# Minibinder substitutions against a barstar domain protein

The target is a barstar (barnase inhibitor) domain-containing protein from Carnobacteriaceae.

Target sequence: MKNKIYYVTSKQWEFVYNNMNKDNLMYFEIDGKEIQTVHAFIDAMIETFRLPDEHRYRFTEPERINGTNWPAFRDRMTDLLWFDDWTAPICFVIKNFSQFIVETKSDREHANDSEYIRDKEYIMWNFEEVILPFWEEEIEQIVVGGEKRVFNVYCVD

Starting binder, the first baseline: SLDEFSPEARALLEKVAQALAEGNAAEFIEYFFELFDETGADDDEDFDELARALREALRRARR

Here is the predicted structure of the unmutated complex.
Amino acid sequence: MKNKIYYVTSKQWEFVYNNMNKDNLMYFEIDGKEIQTVHAFIDAMIETFRLPDEHRYRFTEPERINGTNWPAFRDRMTDLLWFDDWTAPICFVIKNFSQFIVETKSDREHANDSEYIRDKEYIMWNFEEVILPFWEEEIEQIVVGGEKRVFNVYCVD
Amino acid sequence: SLDEFSPEARALLEKVAQALAEGNAAEFIEYFFELFDETGADDDEDFDELARALREALRRARR
Repeated sequence: MKNKIYYVTSKQWEFVYNNMNKDNLMYFEIDGKEIQTVHAFIDAMIETFRLPDEHRYRFTEPERINGTNWPAFRDRMTDLLWFDDWTAPICFVIKNFSQFIVETKSDREHANDSEYIRDKEYIMWNFEEVILPFWEEEIEQIVVGGEKRVFNVYCVD
Repeated sequence: SLDEFSPEARALLEKVAQALAEGNAAEFIEYFFELFDETGADDDEDFDELARALREALRRARR
């Protein structure tokens, strides 16, 4: 089974969620309506995934002008050892995804740069190209005794 | 009834029901979204029909 980002309607998601077995699932949710900057996204992730305080500092460290310490963020999202359950599937939901980080200051400043990646797309790139593949495959290659873990992202509208 | 669905949709319904019975949330979600793609379900009437079909498939899986 491959870890994926799903783009789904709110009606579809609510129907599936109300009918699924939630007993053996780690569920995390952020509300895209409330998140309009990268820093707000990182703060929401710190709260939702209960990231340790020292990791919080590294994620919001001021020397990153208009940006986030993305290597530190990815490192923590590929760790998760502070949770008691290391095997349950991870279900991460971004509600109101169309309202999630619609346009940042950086996006506006780089509007005419064809090589620029919008902040929202870069966030999703972190999950698709780094975090999800780590749990799907890389952990077995990099961590002695590491076991694959289901980690899916659901972008809900 | 399950007979109202295509063979492909029925197979997915059975996979969804089995995943639910086994407590496998990740497979339940995966197969359910495949079922939405297969059936084109997109409104409340469609969802009610799927809910009834799922209950039937689940009863069969739990016997």

All structures and outcomes here come from comparing computed predictions of the complex, and none is measured.

## 1. F28Y/F36I

F28Y/F36I brings a predicted loss in binding. On binder helix 2, Y28 keeps the phenylalanine's contacts with target V16, N19 and M20 and adds a hydrogen bond to the V16 backbone. I36 retains target Q12 but gives up F15 and V16. Its shorter reach may be the cost, though the substitutions are not separated.

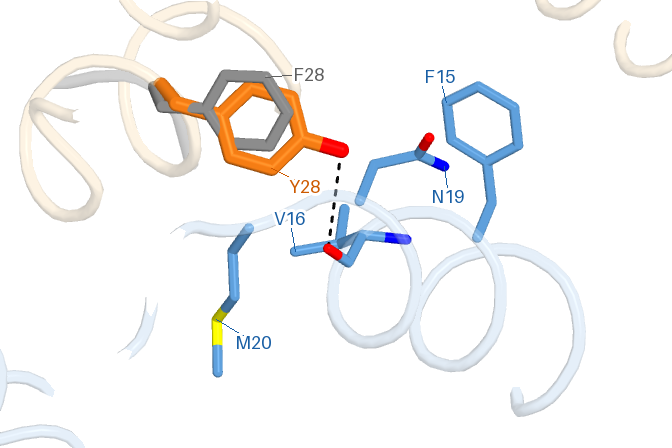
F28Y beside target F15, V16, N19 and M20, with the old side chain gray, the new one orange and target residues blue. Throughout, dashed lines are the polar contacts of just the one model drawn; a bond that most other predictions lack is treated as absent in the text.

## 2. L20I/A26I/F33K

L20I/A26I/F33K is predicted to be strongly destabilizing, and the binder cannot be placed reliably. In the baseline, binder L20 meets target M20 and N21, A26 meets target P89 and V150, and F33 covers target Y6, V8, Q12, W13 and V16. Burying a charged lysine in that largely hydrophobic patch is a plausible but unproven cause.

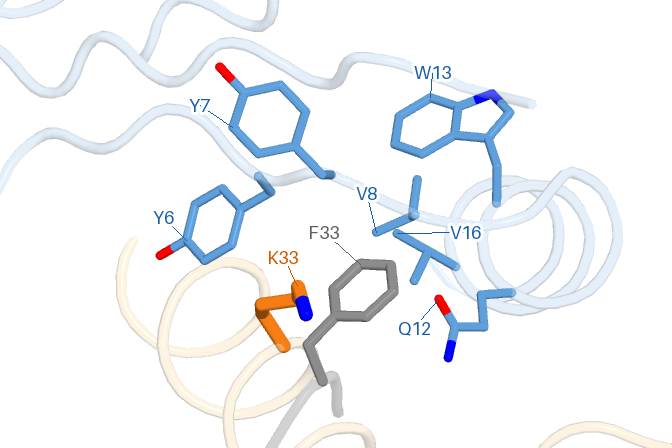
F33K with target Y6, Y7, V8, Q12, W13 and V16.

## 3. L20I/F32R

Carrying L20I/F32R, the modelled complex appears less stable than the baseline. Binder position 32 trades nonpolar contact with target F15 and V16 for hydrogen bonds to Q12 and the Y7 backbone. The binder resettles, bringing its I20 against target V16, N19 and M20 while its F28 leaves N19 and M20. The new polar bonds apparently do not repay the disturbed packing.

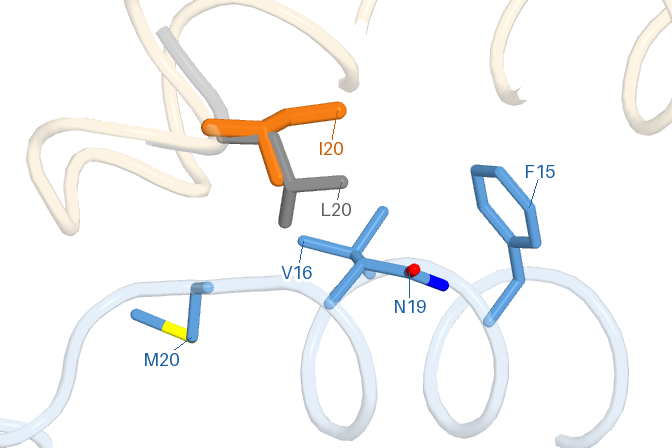
L20I with target F15, V16, N19 and M20, the old binder overlaid on the new pose.

## 4. A51V

The A51V form performs worse than the baseline in prediction. On binder helix 3, valine touches target F15 just as alanine does. Binder L54 also reaches F15, but binder F36 loses target V16. A beta-branched side chain may be too bulky here, and it favors a helix less than alanine does.

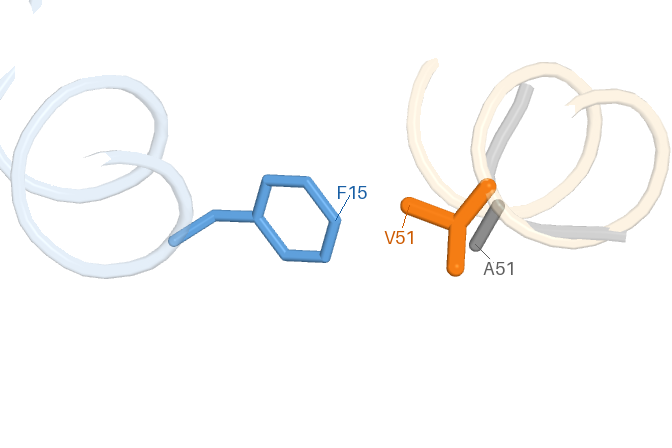
A51V and target F15, with the old binder superimposed on the new pose.

## 5. A26V/F47S/A51V

With A26V/F47S/A51V, predicted affinity falls. Binder V26 keeps target P89 and V150, and V51 keeps target F15. Serine at binder position 47 abandons the ring's contacts with target K11, Q12 and F15, while binder I29 and F33 both lose target W13. Removing the ring probably hurts, but A51V is already unfavorable alone.

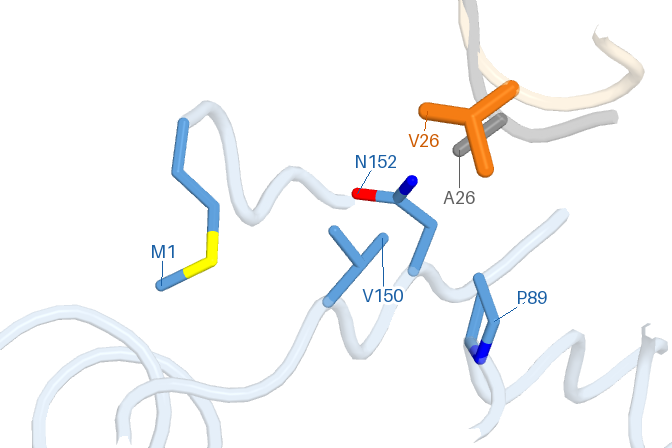
A26V near target M1, P89, V150 and N152.

## 6. F33L

F33L yields a predicted gain in binding and becomes the baseline. Binder F33 spans the target's strand residues Y6 and V8 and its helix residues Q12, W13 and V16, whereas leucine touches only Y6 and V8. Since the smaller footprint does better, leucine may fit between strand and helix with less crowding while keeping the site hydrophobic.

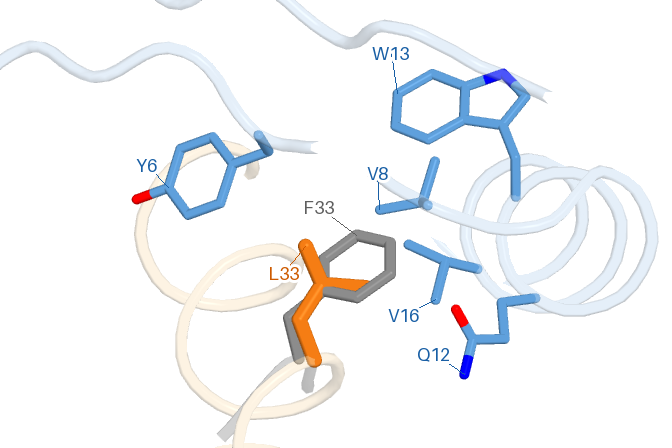
F33L among target Y6, V8, Q12, W13 and V16.

## 7. D48E

D48E is computed to be neutral for binding, so the baseline stands. Neither side chain at this site on binder helix 3 makes lasting contact with the target, and the negative charge is preserved.

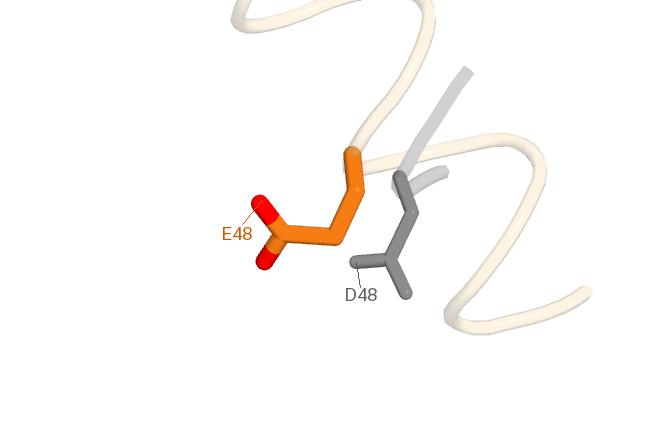
D48E, with no target residue near enough to draw.

## 8. A51V

With A51V added to the F33L baseline, the modelled complex appears much less stable. Binder position 51 still touches target F15, but the binder moves, and its A25, A26 and F28 lose target L25, M1 and M20, respectively. New contacts, including binder I29 with target Y6, do not compensate. Valine again seems a poor fit beside F15.

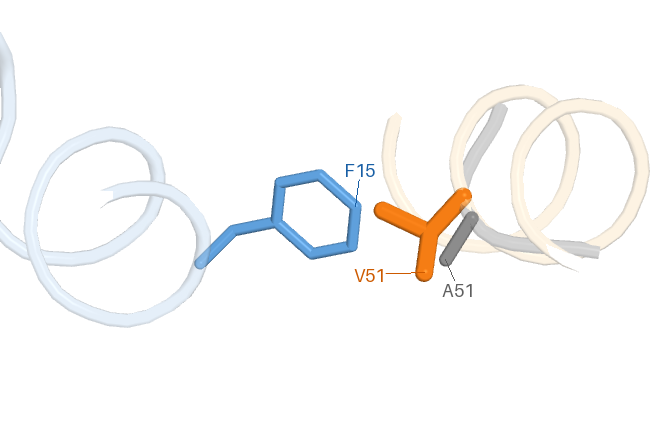
A51V beside target F15, the old binder laid over the new pose.

## 9. E30S/F36I

The E30S/F36I mutant is predicted to perform far worse than the baseline. Binder S30 keeps target M1 and adds a hydrogen bond to Y6, and binder D44 forms a salt bridge with target K11. As in mutant 1, binder I36 holds target Q12 but loses F15 and V16. That lost nonpolar cover may outweigh the polar additions.

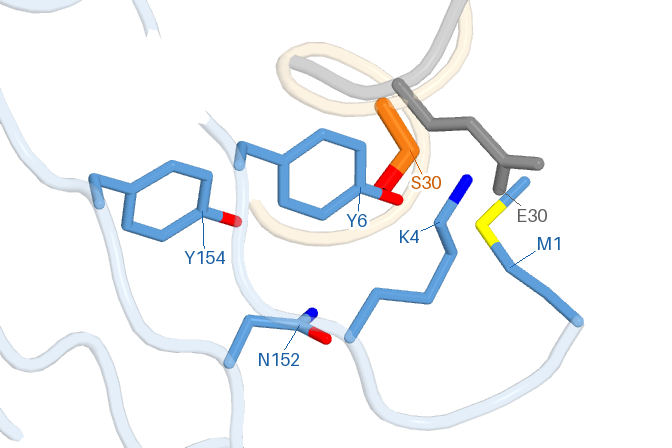
E30S with target M1, K4, Y6, N152 and Y154.

## 10. E30D/A51S

Should the binder carry E30D/A51S, its affinity is expected to fall. Binder D30 retains target M1 and gains a hydrogen bond to Y6, while S51 stays against target F15 as alanine does. Binder A26 exchanges target M1 for P89. These contacts do not explain the loss, and neither substitution is isolated.

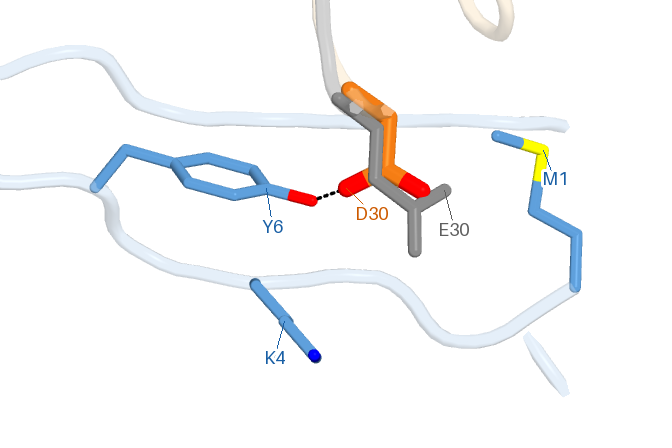
E30D near target M1, K4 and Y6.

## 11. F32I/L35V/D48E

F32I/L35V/D48E gives a predicted gain, and all three substitutions join the baseline. Binder I32 keeps target F15 but releases V16, while positions 35 and 48 remain off the interface. Binder L50 now reaches target F15, A26 reaches target P89, and D44 pairs with target K11. A smaller hydrophobic residue at 32 may let helix 3 settle closer. D48E is neutral alone, but the effects of F32I and L35V cannot be told apart.

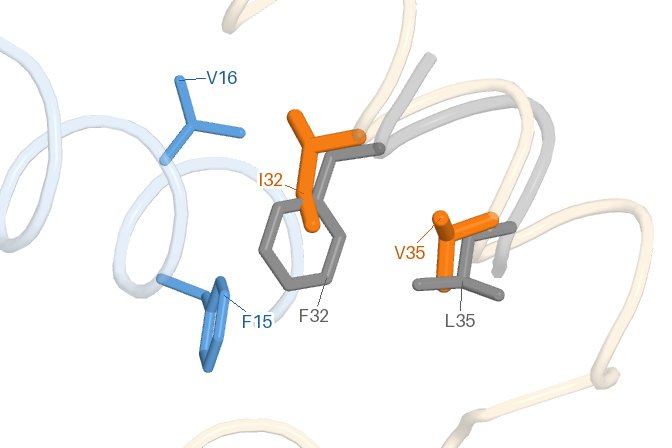
F32I and L35V with target F15 and V16.

## 12. A25P

A25P is predicted to leave binding about the same and is not kept. Binder position 25 touches target N24 and L25 with either side chain. Proline is often tolerated near the start of a helix, which may explain why helix 2 accepts it here.

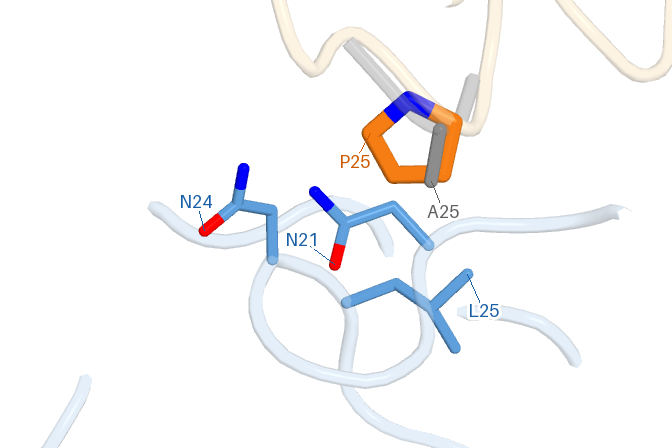
A25P beside target N21, N24 and L25.

## 13. E4D/I32A/A53I

Carrying E4D/I32A/A53I, the modelled complex appears far less stable, with no trustworthy binding arrangement. Of these binder residues, only I32 contacts the target in the baseline, at F15. Alanine could leave a cavity there, although changes in the loop at 4 or in helix 3 at 53 could also disturb the binder's fold.

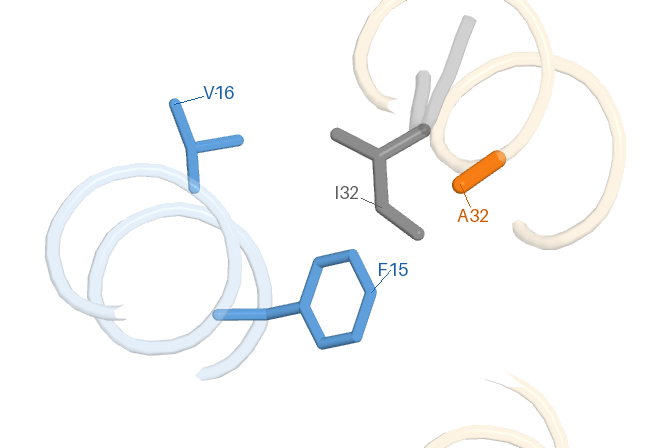
I32A with target F15 and V16.

## 14. F28L/F36L

In prediction, the F28L/F36L form falls well below the baseline. Binder F28 lies against target V16, N19 and M20, but leucine only grazes N19. Binder L36 keeps target Q12 and loses F15 and V16, and binder I29 loses target W13. Leucine seems too short to replace at least one of these rings along the target helix.

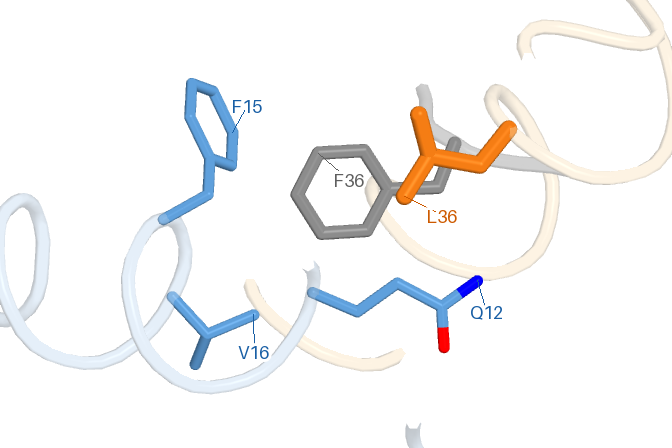
F36L with target Q12, F15 and V16.

## 15. F47Y/L50F

With F47Y/L50F, predicted affinity drops sharply. Binder Y47 retains target K11, Q12 and F15, and F50 touches target F15 as leucine does. Binder F36 loses target V16. Added bulk around F15, or a partly buried hydroxyl, could be responsible, but the contacts change too little to account for so large a loss.

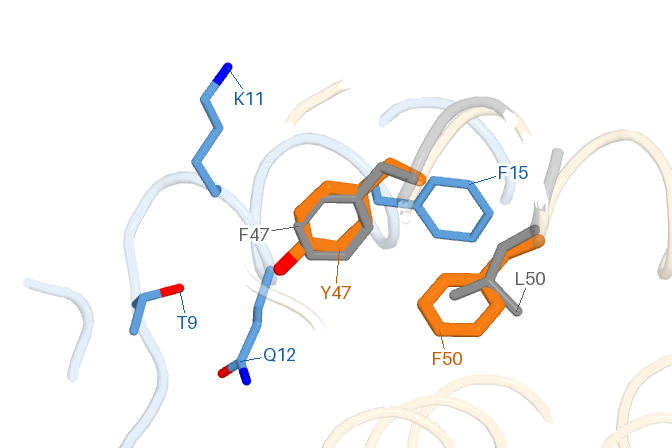
F47Y and L50F with target T9, K11, Q12 and F15.

## 16. E30H/A51S

E30H/A51S produces a predicted gain and becomes the baseline. Binder E30 has no persistent partner in the preceding baseline, whereas histidine rests against target M1 and Y6 and hydrogen-bonds to Y6. Binder S51 meets target F15 more fully than alanine, and binder R55 joins it. Binder I32 picks up target V16 as F28 and F36 release it.

Serine and aspartate at 30 also bond to Y6 in mutants that lose ground, so the histidine ring's packing may matter more than the bond. A51S appears in both a loss and a gain, leaving its own contribution unresolved.

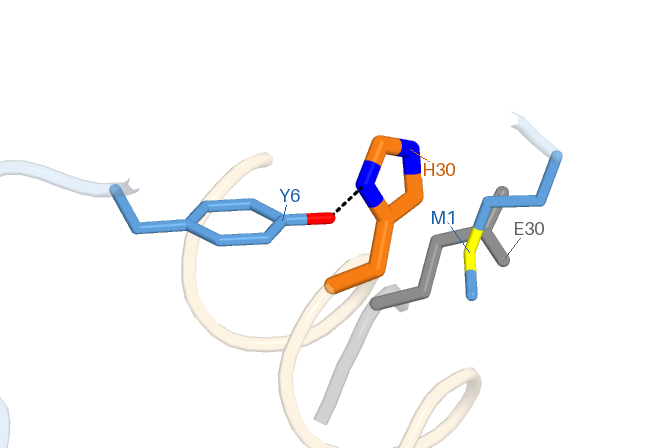
E30H with target M1 and Y6.

## 17. F28H

F28H is predicted to destabilize binding. Binder H28 keeps target M20 but moves from N19 to N21, forming a backbone hydrogen bond there. Binder I29 loses target W13, and H30 loses its bond to target Y6. The more polar ring may draw helix 2 toward the target loop at the expense of those contacts.

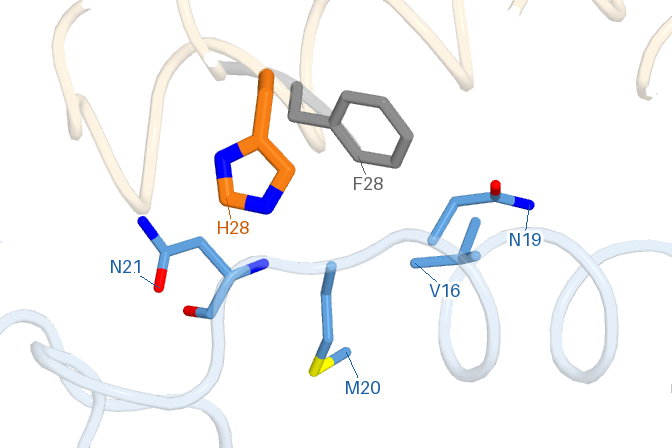
F28H near target V16, N19, M20 and N21.

## 18. A25Y/F28N

Carrying A25Y/F28N, the modelled complex appears much less stable than the baseline. Binder Y25 extends beyond target L25 to P89, I90, C91 and V150 and hydrogen-bonds to the I90 backbone. Binder N28 keeps target M20 and bonds to the backbones of N19 and N21. However, binder I29 loses target W13, and H30 leaves target Y6 altogether. As with F28H, new contacts at the edge seem to come at the expense of central ones.

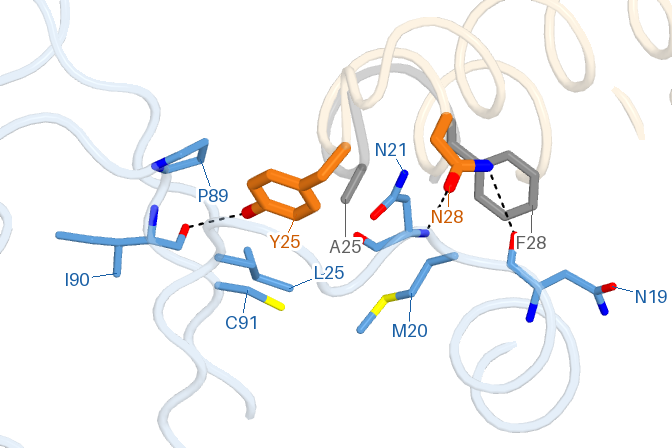
A25Y and F28N with target N19, M20, N21, L25, P89, I90 and C91.

## The best design and what the target favors

The best design is mutant 16, which carries E30H/F32I/F33L/L35V/D48E/A51S relative to the start. It is predicted to bind far better than the starting binder, and its interface is modelled with confidence.

Final sequence: SLDEFSPEARALLEKVAQALAEGNAAEFIHYILEVFDETGADDDEDFEELSRALREALRRARR

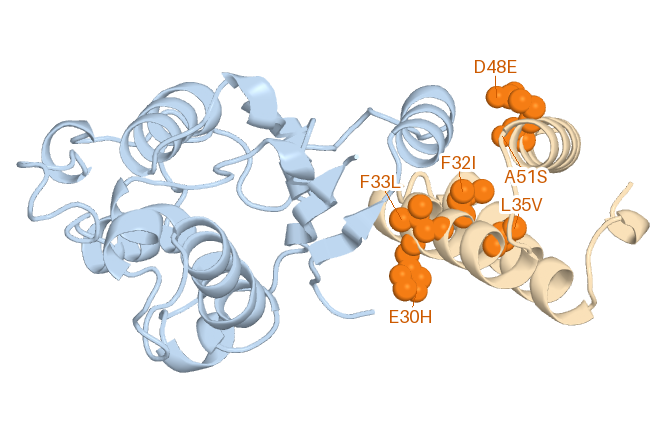
The whole final complex, with the target pale blue, the binder pale orange and side chains that differ from the start as orange spheres.

The predictions favor a closely fitted, mostly hydrophobic helix 2. Binder I29, never varied, lies against target W13, V16, M20 and Y154. Leucine at 33 suits target Y6 and V8 and is the only improvement traced to a single substitution. The favored combinations place isoleucine at 32, against target F15 and V16, and histidine at 30, against target M1 and Y6.

Phenylalanine is favored at binder 28, beside target N19 and M20, at 36, beside target Q12 and F15, and at 47, beside target K11 and Q12. Every mutant replacing one of these rings fares worse, although only F28H is tested alone.

On helix 3, the predictions favor a small residue, alanine or serine, at 51, with binder L54, R55 and L58 also surrounding target F15. Binder D44 forms a salt bridge with target K11, and R62 bonds to the target's N19 backbone. Proline at 25 and glutamate at 48 are tolerated.

The clearest thing to avoid is valine at 51. Mutants with a positive charge at 32 or 33, alanine at 32, or extra bulk at 47 and 50 also fare poorly, though always with more than one substitution. Across these predictions, an added hydrogen bond does not make up for disturbed packing along the target helix.